Side-chain replacements in a nanobody against a bacterial nucleotidyltransferase domain protein

The surface covered by the nanobody comprised the N-terminal helix and the neighbouring C-terminal strand of its target, a bacterial polymerase beta nucleotidyltransferase domain-containing protein. All complex structures were predicted, and every effect on binding was computed from them rather than measured.

Target sequence: MTTEQQIVATFLPFAPEKIILFGSQAHGGNDEFSDIDLIIVYKTEKRFMDRLRDLYMAWNFSKAVDILAYTPDEFNMMIRENPFIQDAVANGKTLYARPH

Starting nanobody: QVQLQESGGGLVQAGGSLRLSCAASGSTISDNIVGWYRQAPGKEREFVATIVDEGSTHYADSVKGRFTISRDNAKNTVYLQMNSLKPEDTAVYYCAVLKPSEDEDVLFYDYWGQGTQVTVSS

Predicted structure:
């Protein structure tokens, strides 16, 4: 299983709508020193910090990860209004999307 | 294009058992991640179980110890054995397979079956 498949498998239990890899890892390659940067979009009623706790607890790889966890409504607002998220999405790689 | 068909649903008394089947056609699913999900009326879809390979499975806390996901690659089929069923397990159950996408903007999509109804009476 590829690293991308392993990432998707790790977070499928949260029933995500989208998983996006961004930062240096989004361009492929085997950079062993770069963190994995993820945006995970899923429906939840939990507060932001509680989402992060759940997602970080699911992470079981030795490589460090940075996670941004948005609901679909929050994500749609962030891609309209937040330049960092706009850049992350524009230069990132969508690992998983739920079919429409 | 893969097509998934769930079967094995029905009406069962609390404490009973059912085995759901997810049969695939159009392509093999032996090397793919497959999951079971469920949706009760008026609720959002909920994760139930995934199988990554024969030794790697994951379960929702609400079903752990009662449900078992397995696969039979010769039959191109994934199963969900459901034991000690509760009225709270009542839902439409769907299987989904994760496959590489033909869309260059997305690496993986999941493809979904039509669902099978499970009803657990008290």
């Amino acid at each position: 299983m590829t690293t991308e498949q392993q990432i998707v498998a790790t977070f499928l239990p949260f029933a995500p709508e989208k998983i996006i890899l961004f930062g240096s890892q989004a361009h492929g390659g085997n950079d062993e020193f770069s963190d994995i940067d993820l945006i995970i979009v899923y429906k939840t009623e939990k507060r932001f910090m509680d989402r992060l706790r759940d997602l970080y607890m699911a992470w079981n790889f030795s490589k460090a990860v940075d996670i941004l966890a948005y609901t679909p409504d929050e994500f749609n607002m962030m891609i309209r209004e937040n330049p960092f998220i706009q850049d992350a999405v524009a230069n990132g790689k969508t690992l998983y999307a739920r079919p429409h | 294009q893969v097509q998934l068909q769930e079967s094995g649903g029905g009406l069962v008394q609390a404490g009973g058992s059912l085995r759901l089947s997810c049969a695939a056609s159009g392509s093999t699913i032996s090397d793919n991640i497959v999951g079971w999900y469920r949706q009760a009326p008026g609720k959002e879809r909920e994760f139930v179980a995934t199988i990554v390979d024969e030794g790697s499975t994951h379960y929702a806390d609400s079903v752990k110890g009662r449900f078992t996901i397995s696969r039979d690659n010769a039959k191109n089929t994934v199963y969900l054995q459901m034991n000690s069923l509760k009225p709270e397990d009542t839902a439409v159950y769907y299987c989904a397979v994760l496959k590489p996408s033909e869309d260059e903007d997305v690496l993986f999509y999941d493809y979904w079956g039509q669902g099978t109804q499970v009803t657990v009476s008290s």

Residues were numbered sequentially along each chain, without an antibody numbering scheme. In the starting model, the binder's CDR3 ran along the target strand, forming backbone hydrogen bonds from Leu107 to target Thr94 and from Phe108 to target Leu95 and Ala97. Binder Ile33, Val52 and Phe47 lay along the helix and its start, from target Met1 to Pro13. Each trial was made on the working design, meaning the best so far, and compared with it.

1. The F108L variant, altered in CDR3, likely engaged the target less well than the starting design. Phe108 had rested against target Glu4, Gln5 and Leu95. Leucine kept the backbone hydrogen bonds but packed against Gln5 and Val8, while binder Leu98 moved from target Val8 to Leu12 and binder Val106 lost target Tyr96. The smaller side chain seemed to rearrange the packing around it, and it was not kept.

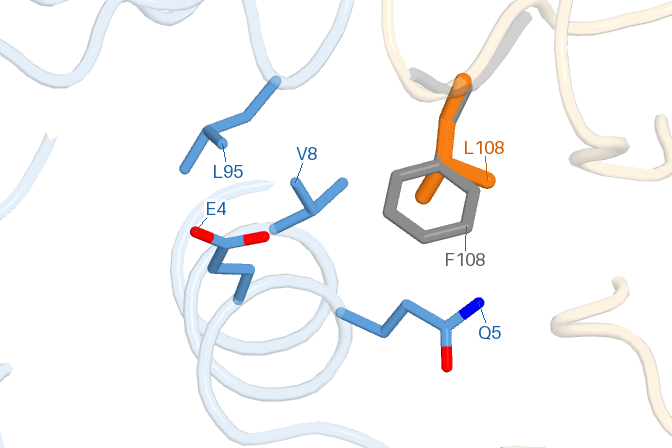
F108L beside target Glu4, Gln5, Val8 and Leu95, with the old side chain gray, the new one orange and target residues blue. Throughout, dashed lines are the polar contacts of just the one model drawn; the description keeps to bonds found in a majority of the models.

2. The F108D variant's predicted binding fell far below that of the working design. No reliable pose emerged, so its contacts could not be read. Aspartate probably suited the site poorly because it put a short, negatively charged group where a ring had packed beside target Leu95 and the acidic Glu4.

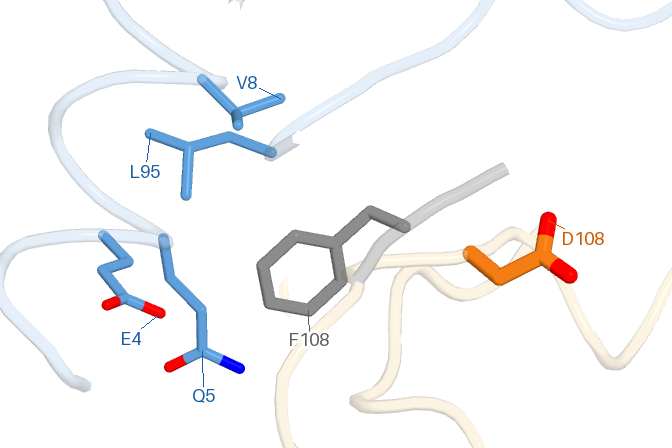
F108D with target Glu4, Gln5, Val8 and Leu95.

3. When F108L and D110L were introduced together in CDR3, the modelled complex was about as tight as before. Leu108 again met target Gln5 and Val8. Leu110 gave up the aspartate's hydrogen bond to target Tyr96, but still lay against that residue and also reached target Leu12. This added nonpolar contact may have offset the cost of F108L seen in trial 1. The working design was unchanged.

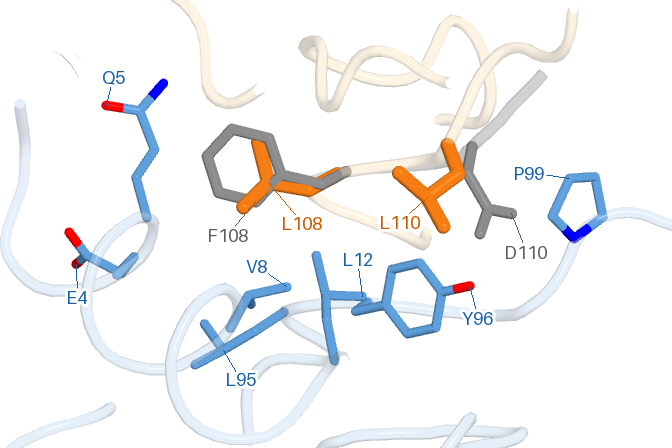
F108L and D110L among target Gln5, Val8, Leu12, Leu95 and Tyr96.

4. With the CDR3 replacements L107V and Y109R, interaction with the target was predicted to be essentially unaffected. Val107 lost target Glu4 but retained Lys93, Leu95 and the backbone bond to Thr94. Arg109 only grazed target Ala97, whereas tyrosine had covered Ala97 and Pro99. The ring at 109 therefore looked dispensable, although neither replacement was adopted.

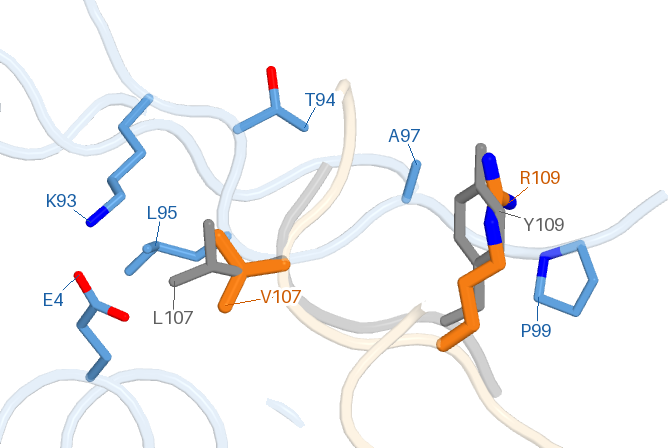
L107V and Y109R with target Glu4, Lys93, Thr94, Leu95, Ala97 and Pro99.

5. Under I33S in CDR1 and V52M in CDR2, the computed interface became far weaker. Ile33 had contacted target Met1 and Ala9, and Val52 had shared Met1, but the variant could not be placed with confidence. A polar serine or a longer methionine might each have disturbed this small nonpolar patch; the trial did not separate them.

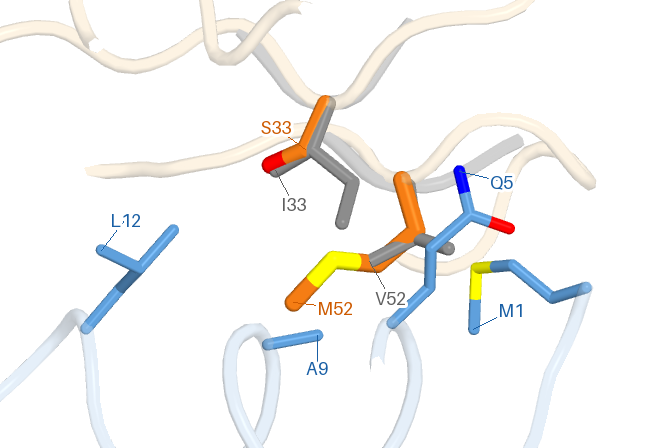
I33S and V52M laid onto the earlier design's pose, near target Met1, Gln5, Ala9 and Leu12.

6. With V106I and F108L in CDR3, engagement with the target likely faded. Val106 had spanned target Thr94, Tyr96 and Ala97, and isoleucine missed Tyr96. Leu108 shifted toward target Val8 and lacked the backbone bond to Ala97. Since F108L alone had also fared worse and cost the same Tyr96 contact, isoleucine could not be singled out.

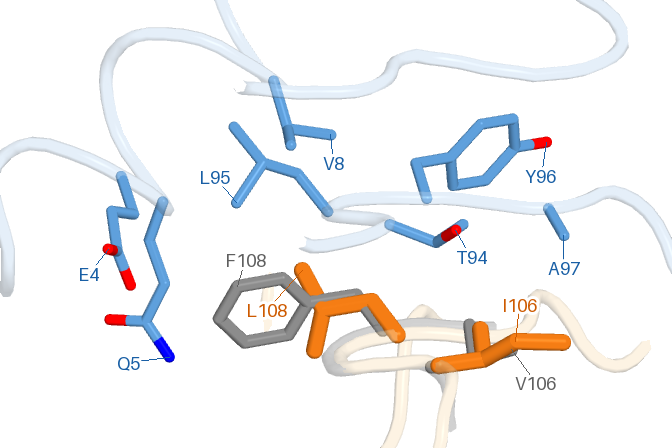
V106I and F108L with target Gln5, Val8 and the strand from Thr94 to Ala97.

7. The variant carrying I33V in CDR1 and Y109Q in CDR3 outperformed the working design in predicted binding. Both new side chains touched the target only lightly: Val33 near Met1, Gln5, Ala9 and Leu12, and Gln109 near Tyr96, Ala97 and Pro99. Their predecessors had packed more closely, so the local contacts did not explain the gain. A new contact between binder His58 and target Pro13 suggested a small change in seating. Both replacements entered the working design.

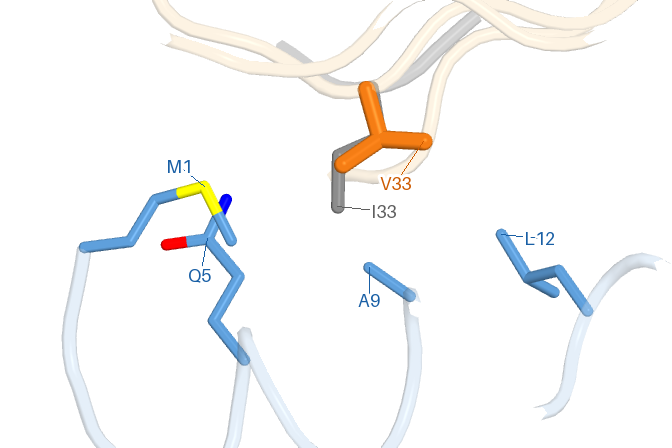
I33V with target Met1, Gln5, Ala9 and Leu12.

8. When V106M and D110W were introduced in CDR3, the predicted complex was weaker. Met106 merely brushed target Thr94 and Ala97, where valine had fitted closely. Trp110 lay against target Leu12 and Tyr96 without the aspartate's hydrogen bond, and a salt bridge from binder Glu44 to target Lys43 disappeared. The added bulk may have displaced the loop, outweighing contacts gained on the helix. The pair was dropped.

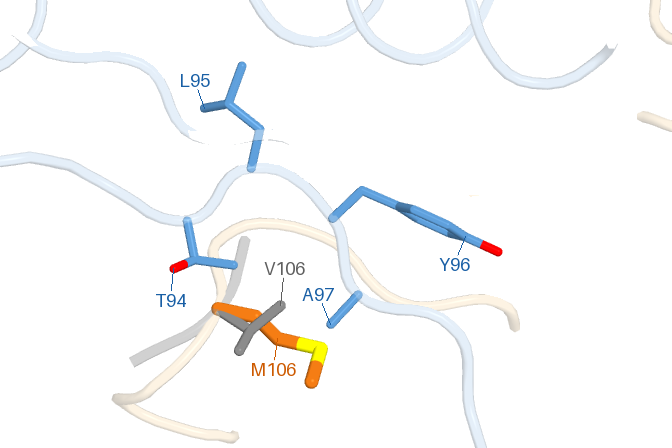
V106M beside target Thr94, Leu95, Tyr96 and Ala97.

9. With F108L and D110L, now on the design carrying Val33 and Gln109, interaction with the target was predicted to be favoured. As in trial 3, Leu108 met target Gln5 and Val8, and Leu110 exchanged a hydrogen bond for packing across target Leu12 and Tyr96. This time, however, Phe108 had already lost its packing on target Leu95 and its backbone bond to Ala97, so replacing it perhaps cost less. A previously neutral pair helped in a new background, and both leucines were carried forward.

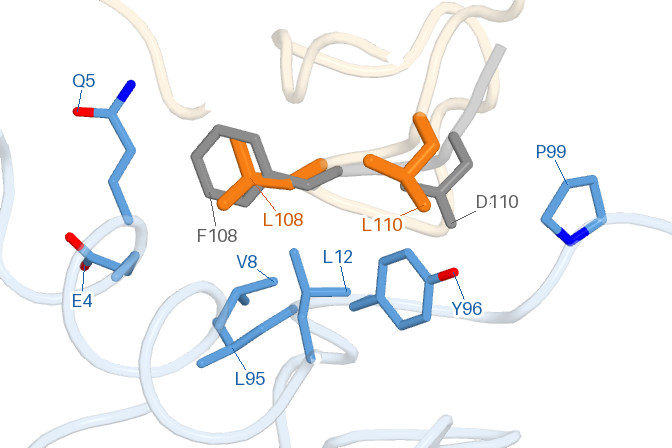
F108L and D110L with target Glu4, Gln5, Val8, Leu12, Leu95 and Tyr96.

10. Under D105Y and V106N in CDR3, the modelled interface became much weaker. Asp105 had only skimmed target Thr94, and tyrosine found no lasting partner. Asn106 left the valine's site on target Thr94, Tyr96 and Ala97 for Lys93. Binder Leu107 also lost target Glu4, Leu95 and its backbone bond to Thr94. This stretch apparently peeled off the strand, plausibly because of the polar asparagine, though tyrosine could have contributed.

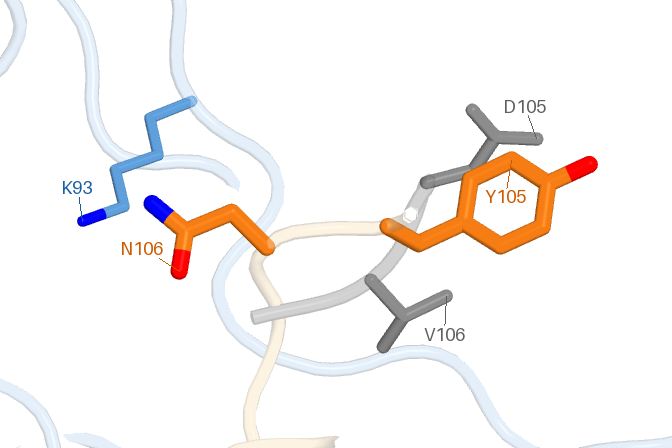
D105Y and V106N near target Lys93, with the old binder laid onto the new pose.

11. The V52I variant's engagement with the target likely remained steady. In CDR2, isoleucine turned the valine's glancing contacts with target Met1 and Ala9 into closer packing. Binder Val33 gained contact with Met1 while binder Asp53 lost it, so packing around the target's N-terminus may simply have been redistributed. Val52 stayed.

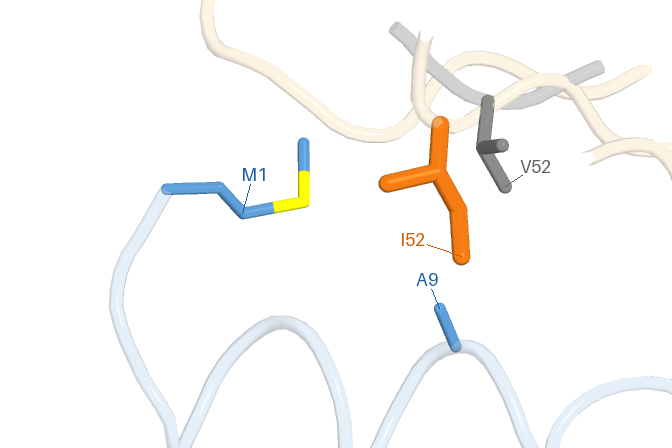
V52I with target Met1 and Ala9.

12. The variant with D105N and L108K in CDR3 greatly underperformed the working design in computed binding. It gave no dependable pose. Asp105 had been peripheral, whereas Leu108 had sat against target Gln5 and Val8 with its backbone bonded to Leu95. Burying a lysine's charge there was the likelier cause, in line with trial 2, but it was not tested alone.

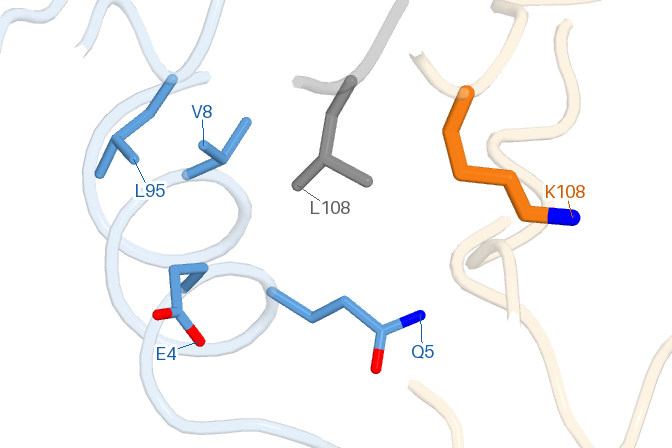
L108K laid onto the earlier design's pose, among target Glu4, Gln5, Val8 and Leu95.

13. When L108A was introduced alone, the complex was expected to be far weaker. Again the binder had no trustworthy placement. Alanine could in principle make the same backbone bond to target Leu95, but its methyl group was probably too short to fill the space by Gln5 and Val8. The position thus appeared to need nonpolar bulk as well as an absence of charge.

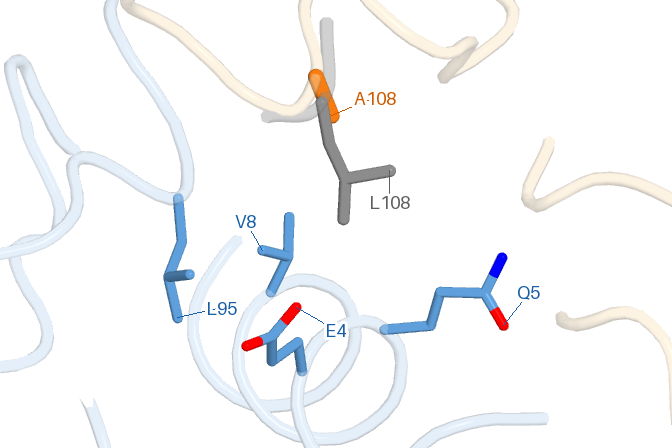
L108A with target Glu4, Gln5, Val8 and Leu95.

14. With V106G and Q109Y in CDR3, interaction with the target was predicted to be disfavoured. Gly106 lost the valine's contacts and only approached target Lys93. The restored Tyr109 made no consistent contact, where glutamine had brushed target Tyr96. As in trial 10, binder Leu107 lost target Glu4 and its backbone bond to Thr94, suggesting that valine had helped hold its neighbour on the strand. Neither replacement was kept.

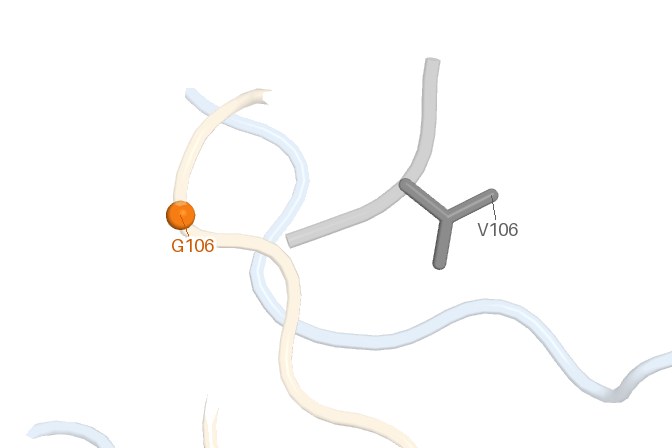
V106G with the old binder laid onto the new pose and no target residue close enough to draw.

15. Under V106Y and L108W in CDR3, the predicted interface became far weaker. Trp108 retained the leucine's contacts and added packing on target Leu95. Tyr106, however, moved to target Lys93, and binder Leu107 again lost its backbone bond to Thr94. Binder Leu98 also exchanged target Tyr96 for Leu12. The large rings may have crowded the loop out of position, although their separate effects were unknown.

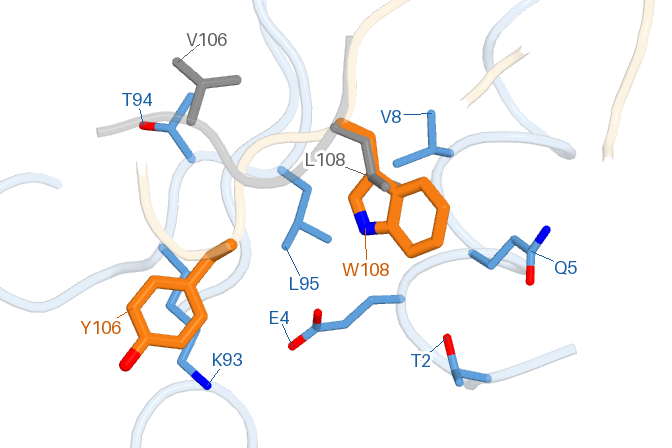
V106Y and L108W with target Gln5, Val8, Lys93, Thr94 and Leu95.

16. The H58L variant's engagement with the target likely intensified. At this CDR2 position, both histidine and leucine rested on target Pro13, and the wholly nonpolar leucine plausibly matched the proline ring better. Elsewhere, binder Val33 took over contact with target Met1 from binder Asp53, and binder Leu108 reached target Glu4. Leu58 joined the working design.

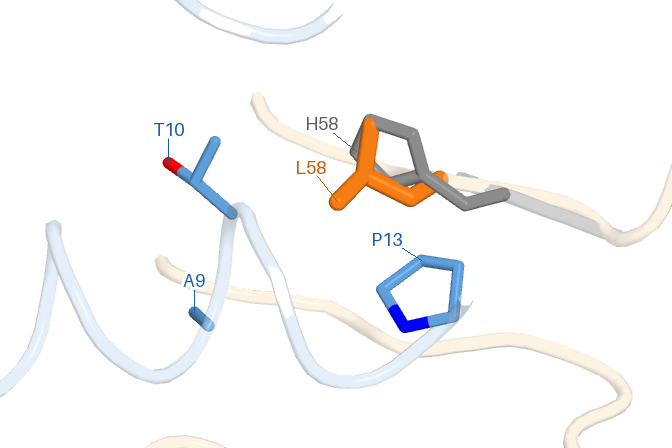
H58L with target Ala9, Thr10 and Pro13.

17. The variant with V52I and D53T in CDR2 underperformed the working design in predicted binding. Ile52 added target Ala9 to the valine's contact with Met1, and Thr53 grazed Met1, where aspartate had lacked a stable partner. Farther away, binder Gln109 lost target Pro99. These contacts did not clearly explain the decline. V52I alone had been neutral, which cast suspicion on D53T, but that comparison predated Leu58. The pair was not retained.

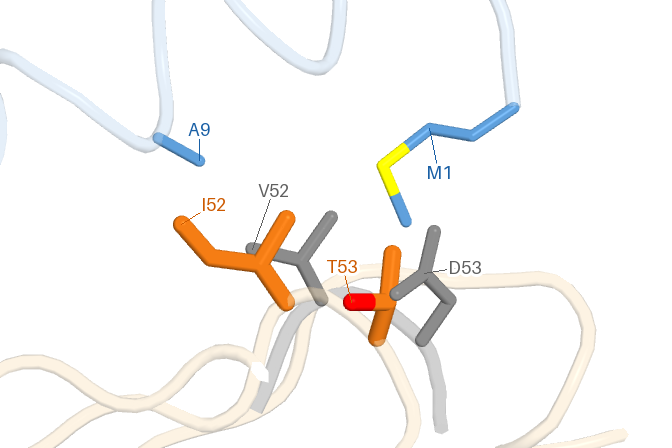
V52I and D53T with target Met1 and Ala9.

The best design overall came from trial 16 and carried I33V, H58L, F108L, Y109Q and D110L. Its predicted binding was far better than that of the start, and its interface was modelled with confidence.

Final nanobody: QVQLQESGGGLVQAGGSLRLSCAASGSTISDNVVGWYRQAPGKEREFVATIVDEGSTLYADSVKGRFTISRDNAKNTVYLQMNSLKPEDTAVYYCAVLKPSEDEDVLLQLYWGQGTQVTVSS

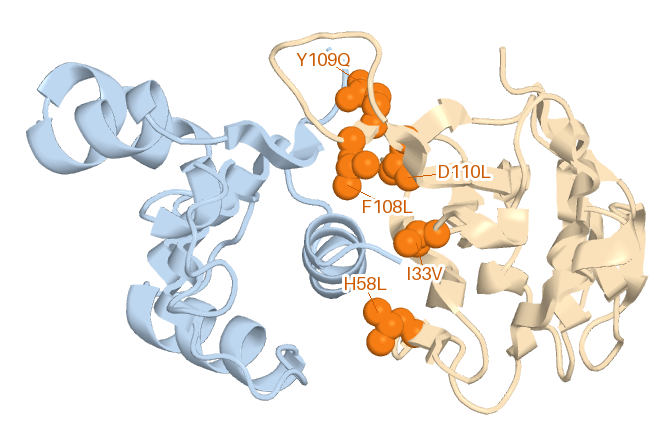
The whole final complex, with the target pale blue, the binder pale orange and side chains that differ from the start as orange spheres.

Taken together, the predictions favoured a binder whose CDR3 paired with the target strand, through backbone bonds from Leu107 to target Thr94 and from Leu108 to target Leu95, with medium-sized nonpolar side chains around them. Valine suited binder position 106, against target Thr94, Tyr96 and Ala97. Position 108 needed a substantial hydrophobic group facing the helix; phenylalanine served, and leucine came out ahead only alongside Leu110, which spanned target Leu12 and Tyr96, in the background of Val33 and Gln109.

Around this core, the models favoured binder Leu58 beside Phe47 on target Pro13, and valines at 33 and 52 on target Met1. Position 109 needed no aromatic ring. The final model also placed binder Leu98 on target Val8 and Tyr96, and framework Glu44 in salt bridges with target Lys43 and Arg98, though neither position was varied. The predictions argued against charge or a very small side chain at 108. On the less direct evidence of paired replacements, they also argued against glycine, asparagine or bulkier residues at 106, and against combining serine at 33 with methionine at 52.